# Fitting a minibinder to a Burkholderia response regulator domain

The surface we are covering is mostly helical, with exposed hydrophobic side chains, a charged rim and neighbouring loops. It belongs to a response regulatory domain-containing protein from Burkholderia sp. Leaf177.

Target sequence: MCYSLEIGLIVQLCRSCTAARLRTLIPVFEKMSKRLPHDDQTEFSVWNKKRSVQPGIQRKVLVAHTDRSIGESIVLMLGLRGNSSMYAPDLESLHLQLDFWDPAVVFIDTRLEDKTDYAFMLAMKSDPLHSARLWIAMSDIAKEESAETLRNMGFDGLCRRPCPVWKLYEILNEFYLPITRQHDPDQDK

Our starting minibinder, 66 residues long: MSEVERLIERIARKNGISLREARAIYSFIKGFPSAGDPEKLLEDLEEVAEKFNLTFEEIKQLIDLV

Predicted starting complex, target first:
């Protein structure tokens, strides 16, 4: 048991011990990998670089996904990084949460629109209340879900399914960029 | 009941977490083949282990069933 006089130090020491023991799994993870380098597809892209306008606001993130196990896994992992996250299994639940919970960021599985030909996203695009949110498609690689198509439907970016949770963290961290990080990366150019 | 479901139930009971949470943890680990970055996986796995008080053996057992 790692112990010190400061609670913060105790937590950090315990994380270091856990990290060291878990690091022995790196060769296992490398063998498990199924990402193929011949695929030139962009794993994620954010073309509308919106930013949270209110510092210190609760990071409300809605995850709409057809697969409950995957959606709840994402919500759990986002919660570990300080996001207030909720899962929505369908467009009706998603719409209710927009009204009653008011999330600033929505990750949406594009399969939820399979039968409606993006009617939901087109409605969101046309409404200033909803178009102010960050809309990220969790998309298929298929030609019908090209970045151009998703941009035209009103999405601000995409992450190709299966979406690695750490990519979702990067999208969120850019949107909620704290003062200590200083900038939107576009401003640095 | 499948072997993975039995393991999930055992981990949930032992660590005092809900079945919903334990299933979410397994689903997270099940995504490792597609994640592509072992160092990022370790960072996330550390957070999961700390939050839910999982042992190295429990994590290894979940990985072995993927």
């Amino acid at each position: 048991m790692c112990y010190s006089l400061e609670i913060g130090l105790i937590v950090q020491l315990c994380r270091s011990c856990t990290a060291a023991r878990l690091r022995t799994l790196i060769p296992v993870f490398e063998k498990m990998s199924k990402r193929l380098p011949h695929d030139d597809q962009t794993e994620f892209s954010v073309w509308n670089k919106k930013r949270s306008v209110q510092p210190g606001i609760q990071r409300k993130v809605l995850v709409a996904h057809t697969d409950r196990s995957i959606g709840e896994s994402i919500v759990l992992m986002l919660g570990l990084r300080g996001n207030s996250s909720m899962y929505a299994p369908d467009l009706e639940s998603l719409h209710l949460q927009l009204d009653f919970w008011d999330p600033a960021v929505v990750f949406i599985d594009t399969r939820l629109e399979d039968k409606t030909d993006y009617a939901f996203m087109l409605a969101m695009k046309s409404d200033p209340l909803h178009s102010a949110r960050l809309w990220i498609a969790m998309s298929d690689i298929a030609k019908e879900e090209s970045a151009e198509t998703l941009r035209n439907m009103g999405f601000d970016g995409l992450c190709r399914r299966p979406c690695p949770v750490w990519k979702l963290y990067e999208i969120l961290n850019e949107f909620y960029l704290p003062i200590t990080r200083q900038h939107d990366p576009d401003q640095d150019k | 009941m499948s072997e993975v479901e039995r393991l999930i139930e055992r981990i949930a009971r032992k660590n005092g977490i809900s079945l919903r949470e334990a299933r979410a943890i397994y689903s997270f680990i099940k995504g490792f083949p597609s994640a592509g970055d072992p160092e990022k996986l370790l960072e996330d796995l550390e957070e999961v282990a700390e939050k839910f008080n999982l042992t190295f053996e429990e994590i290894k057992q979940l990985i072995d069933l993927v």

Every structure and outcome here comes from computational prediction, with no experiment behind it. Each round makes substitutions in the parent sequence, the best design so far, and is judged against it. Substituted residues are always the binder's, and the residues they touch are the target's.

## The helical face and the loop

We begin with Leu41→Arg and Phe52→Leu. Leu41, in the binder's third helix, rests on target Phe29, and Phe52, further along, on Leu76. The result is a large predicted loss, so the parent stays. No reliable pose emerges, perhaps because a charge is pushed against an aromatic ring while another hydrophobic contact shrinks.

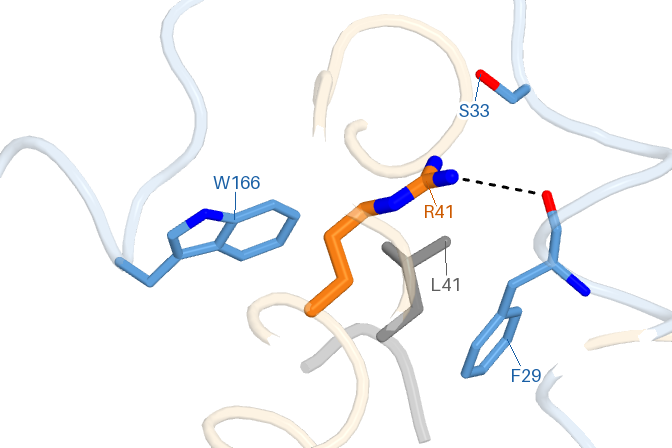
Leu41→Arg near target Phe29 and Trp166, with the old side chain gray, the new one orange and target residues blue. Only one of the repeated predictions is pictured each time, with dashes for its possible hydrogen bonds; the text follows the consensus of the predictions, so the two can differ.

Next come Ala24→Gly and Gly36→Pro. Ala24, in the second helix, touches Leu76 and hydrogen-bonds through its backbone to Ser73, while loop residue Gly36 grazes Ser33 and Arg35. This pair scores far below the parent and is dropped. The model cannot place it confidently; glycine may loosen the helix, or proline distort the loop.

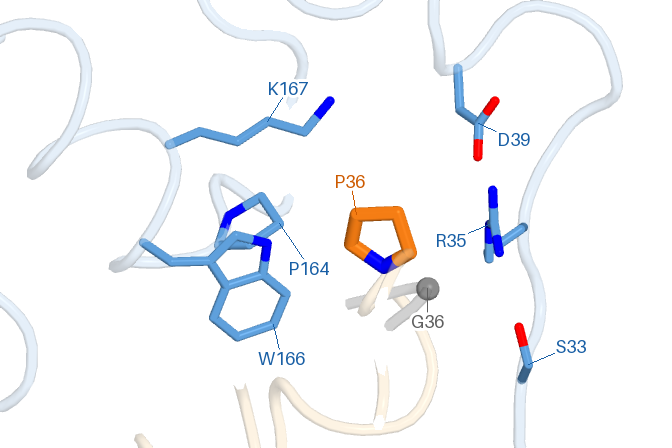
Gly36→Pro near target Ser33, Arg35 and Trp166.

Now try Phe32→Met and Phe56→Tyr. Phe32 ends the second helix against Phe29, and Phe56, in the fourth, lies on Arg21, Leu22 and Leu25. The prediction hardly moves, and we keep the parent. Both replacements keep those partners, suggesting some latitude among large side chains.

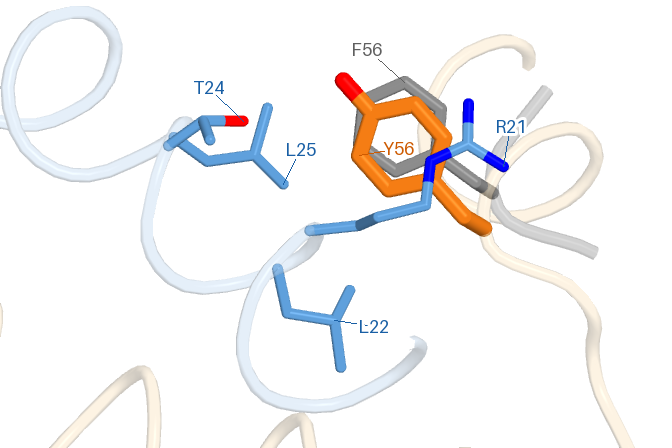
Phe56→Tyr beside target Arg21, Leu22 and Leu25.

Leu45→Phe changes a third-helix residue that bridges Leu22 and Phe29. It underperforms in silico and is set aside. The ring reaches only Phe29, binder Phe32 changes partners, and the loop loses hydrogen bonds to target Lys34 and Arg35. The extra bulk probably displaces its neighbours.

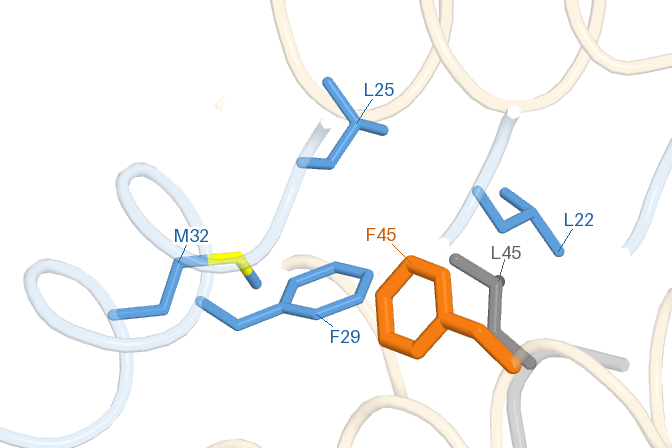
Leu45→Phe among target Leu22, Leu25, Phe29 and Met32.

The next round pairs Phe32→Tyr with Lys60→Arg. Phe32 sits on Phe29, and Lys60, in the fourth helix, on Leu25. Together they give a predicted gain and become the parent sequence. Arg60 keeps Leu25, while Tyr32 has no consistent partner, so the contacts leave the gain unexplained.

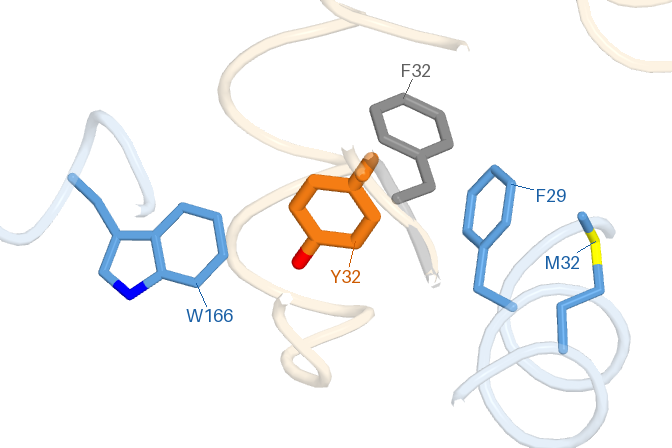
Phe32→Tyr near target Phe29, Met32 and Trp166.

Consider Phe28→Asp with Gly36→Thr. Phe28, in the second helix, covers Met77 and Val165, and Gly36 just brushes Ser33. The pair is predicted to impair binding severely and is discarded. No dependable pose remains. Burying a carboxylate on hydrophobic surface is a likely cost, though the loop may also need its glycine.

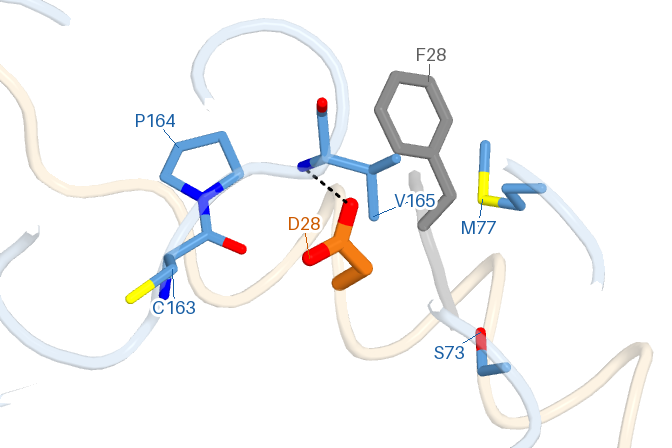
Phe28→Asp near target Ser73, Met77 and Val165.

## The central helix and the rim

Here we combine Gly31→His, Leu42→Ile and Asp44→Asn. Gly31, in the second helix, has no regular partner. In the third, Leu42 touches Leu22, Arg23 and Ile26, while Asp44 touches Met77, hydrogen-bonds to Tyr169 and forms a salt bridge with Arg81. The trio outperforms the parent in silico and replaces it. His31 reaches Ile70, Ile42 trades Ile26 for Phe29, and Asn44 keeps Met77 and the hydrogen bond without the salt bridge. Added packing may help, but we cannot assign the credit.

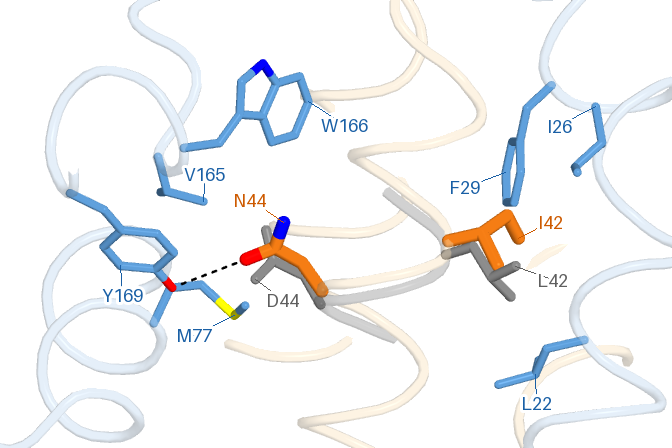
Leu42→Ile and Asp44→Asn with target Leu22, Phe29, Met77 and Tyr169.

Then come Ser34→Ile, Glu46→Ala and Ile59→Asn. Ser34 meets Lys34 from the loop, third-helix Glu46 touches Ala19 and pairs with Arg23, and fourth-helix Ile59 leans on Leu22. We get a steep predicted loss and retain the parent. The pose becomes uncertain, plausibly from removing a salt bridge and making a hydrophobic contact polar.

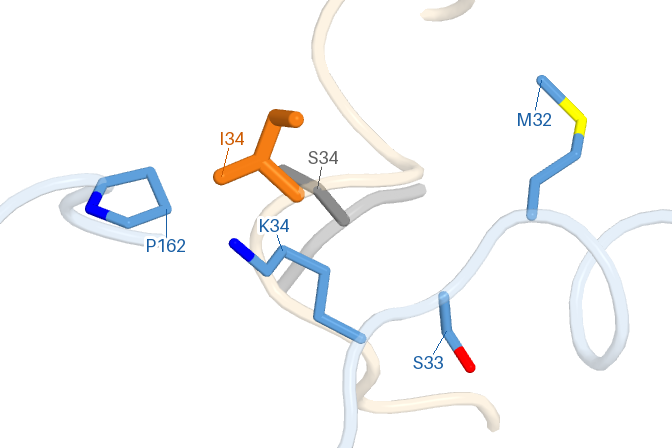
Ser34→Ile, laid onto the earlier design's pose, near target Met32, Ser33 and Lys34.

What about Ala49→Pro and Glu57→Ser? Ala49, in the third helix, skims Thr18 and Leu22, and Glu57, in the fourth, makes a salt bridge with Arg21. The variant scores far lower and goes no further. The binder shifts, and neither new residue holds a contact. Proline may disrupt the helix, and serine cannot replace the charge.

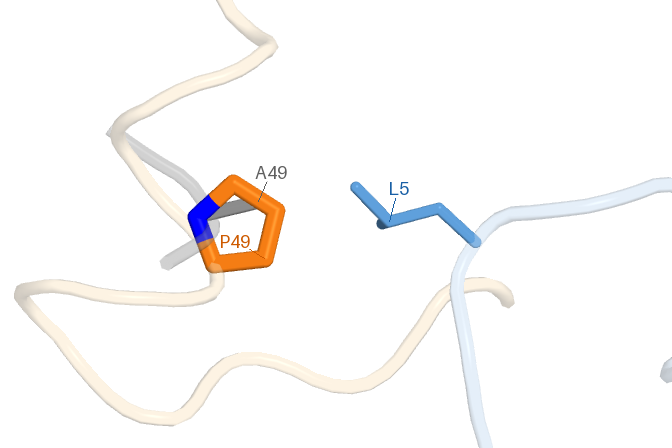
Ala49→Pro near target Leu5, with the old binder laid onto the new pose.

In the second helix we try Arg20→His and Ile25→Leu. Arg20 forms a salt bridge with Glu72, and Ile25 rests on Leu76. This is predicted to impair binding, so the parent stands. His20 still touches and hydrogen-bonds to Glu72, but Leu25 of the binder scarcely reaches Leu76. Weaker charge pairing or looser packing could be responsible.

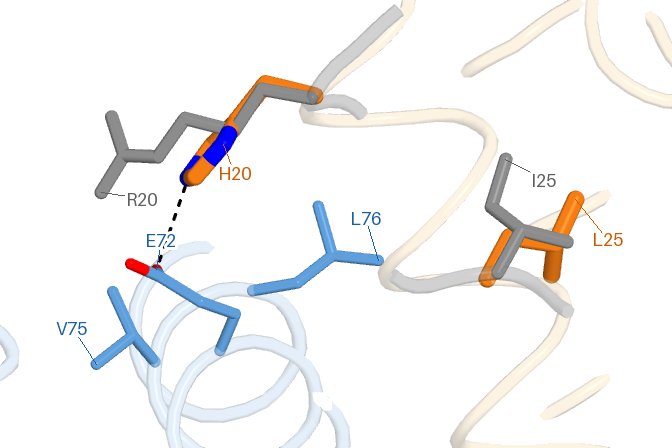
Arg20→His and Ile25→Leu beside target Glu72, Val75 and Leu76.

Phe28→Ile and Glu57→His revisit the contacts with Met77 and Arg21, respectively. The pair underperforms badly in silico and is left behind. Ile28 touches Ser73 and Met77, His57 finds no lasting partner, and binder Glu21 and Ile25 come off Leu76. Losing either the ring or the salt bridge may unsettle the fit.

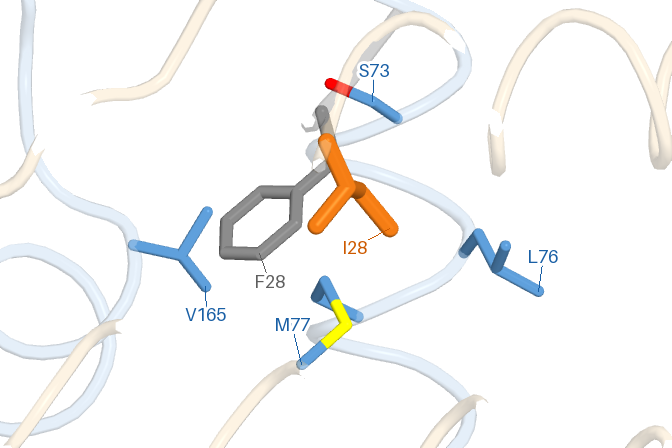
Phe28→Ile near target Ser73, Leu76, Met77 and Val165.

We move to Ile25→Val, Ile42→Val and Glu57→Gln. Ile25 touches Leu76, Ile42 contacts Leu22, Arg23 and Phe29, and Glu57 pairs with Arg21. The predicted loss is large, and the parent is unchanged. Val42 keeps its partners and adds Ile26, but Val25 loses Leu76 and Gln57 only grazes Arg21. Each replacement of Glu57 has accompanied a large loss, which suggests its charge matters, although it never changes alone.

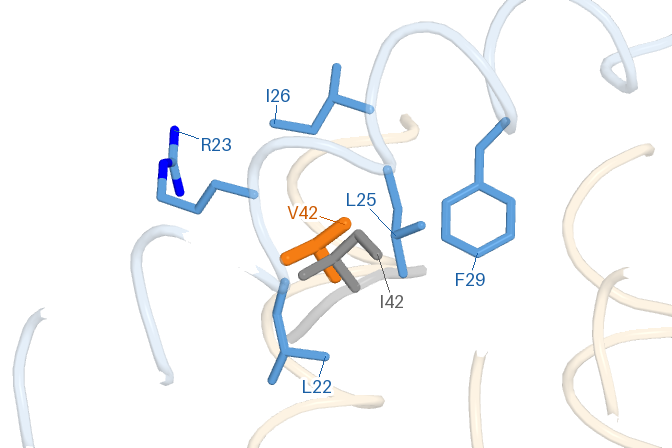
Ile42→Val among target Leu22, Arg23, Ile26 and Phe29.

## Around target Phe29

Pro38→Ala alters the start of the third helix, where proline meets Ile26, Phe29 and Glu30. It scores level with the parent and is not adopted. Alanine keeps the same partners, so the proline ring seems dispensable.

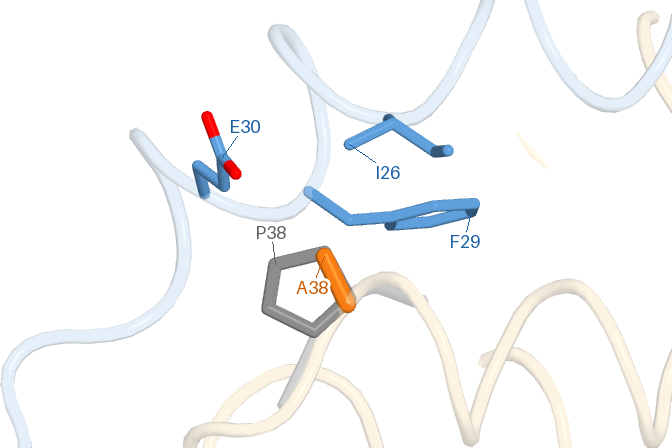
Pro38→Ala beside target Ile26, Phe29 and Glu30.

Now take Leu45→Val, Val48→Ile and Ile63→Trp. Leu45 spans Leu22 and Phe29, nearby Val48 touches Met77, and fourth-helix Ile63 meets Leu25 and Phe29. The set scores far below the parent, which we keep. Val45 loses Phe29, while Ile48 and Trp63 retain their partners. Valine may be too short or tryptophan too bulky; the round cannot separate them.

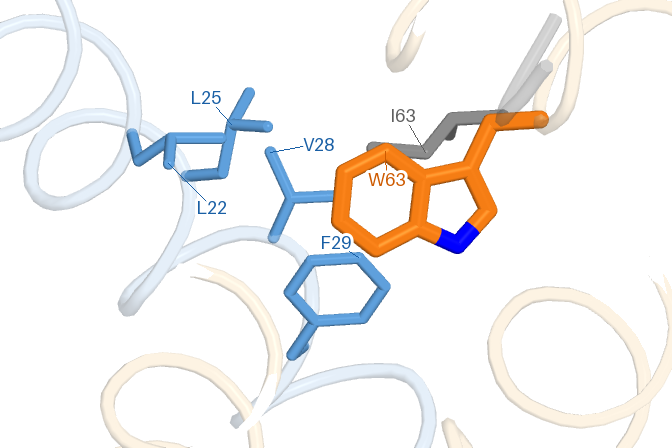
Ile63→Trp near target Leu25, Val28 and Phe29.

Pro33→Lys changes a loop residue lying on Phe29 and Met32. It is predicted to improve binding and becomes the parent sequence. Lysine keeps both partners, probably through its hydrocarbon stem. Binder Tyr32 gains a hydrogen bond to the Pro162 backbone, Gly36 gains one to Ser33, and Phe28 reaches Val165, though a few other contacts fade. Removing proline's constraint may let the loop settle better.

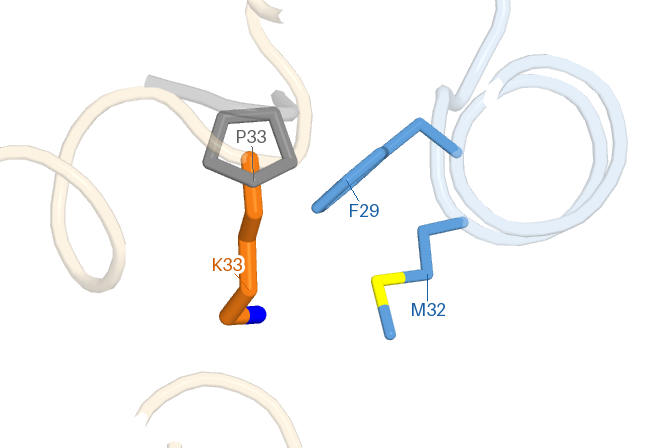
Pro33→Lys beside target Phe29 and Met32.

We turn to Asn15→His, Ser34→Asn and Leu41→Phe. Asn15, in the first helix, has no stable target contact, Ser34 hydrogen-bonds to the Met32 backbone, and Leu41 touches Phe29 and Trp166. The predicted result is a tie, so the parent remains. His15 stays unengaged, Asn34 loses the hydrogen bond, and Phe41 keeps both aromatic partners. Position 41 apparently accepts another hydrophobic side chain.

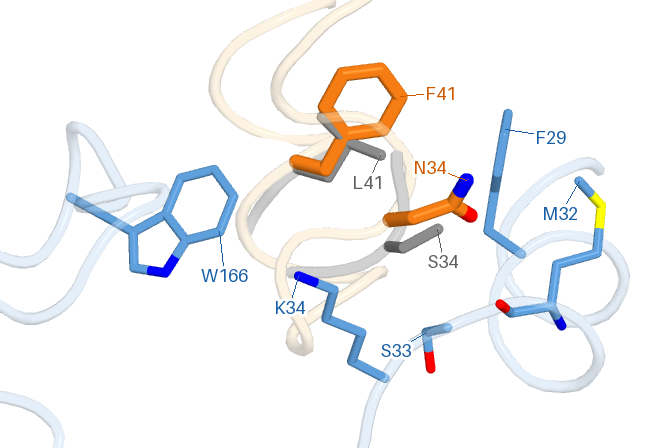
Leu41→Phe and Ser34→Asn near target Phe29, Met32 and Trp166.

## What the target asks of a binder

The best design carries Gly31→His, Phe32→Tyr, Pro33→Lys, Leu42→Ile, Asp44→Asn and Lys60→Arg. It scores far above the start, with a confidently predicted interface.

Final sequence: MSEVERLIERIARKNGISLREARAIYSFIKHYKSAGDPEKLIENLEEVAEKFNLTFEEIRQLIDLV

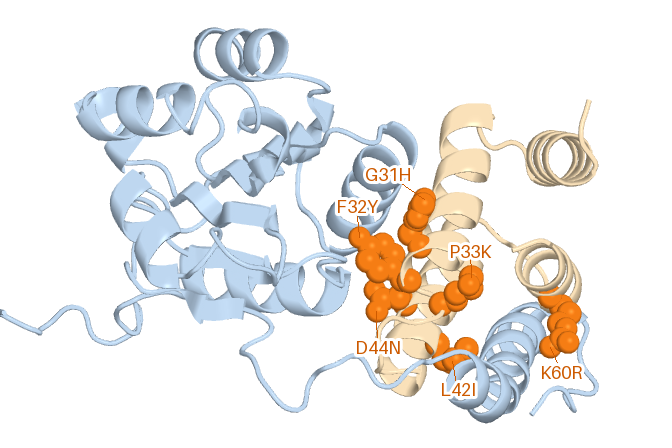
The whole final complex, target pale blue and binder pale orange, with side chains that differ from the start as orange spheres.

The predictions favor hydrophobic cover over two patches. Target Leu22, Leu25 and Phe29 take binder Leu41, Ile42, Leu45, Phe56, Ile59 and Ile63, with leucine preferred to phenylalanine at 45. Target Leu76, Met77 and Leu80 take binder Ala24, Ile25, Phe28, Val48 and Phe52.

Around those patches, the favored design uses hydrogen bonds: binder His31 to target Ser69, Tyr32 to the backbone of Pro162 and Cys163, and Asn44 to Tyr169. Binder Glu46, Glu47 and Glu57 answer target Arg23, Arg81 and Arg21. In the binder's loop, lysine is preferred to proline at 33.

The predictions argue against charges at binder positions 28 and 41, shrinking Ile25, replacing Gly36, putting proline inside the third helix and removing the acids at 46 and 57. Those warnings all come from combined substitutions, so each is less certain than the single-substitution lessons at 33 and 45.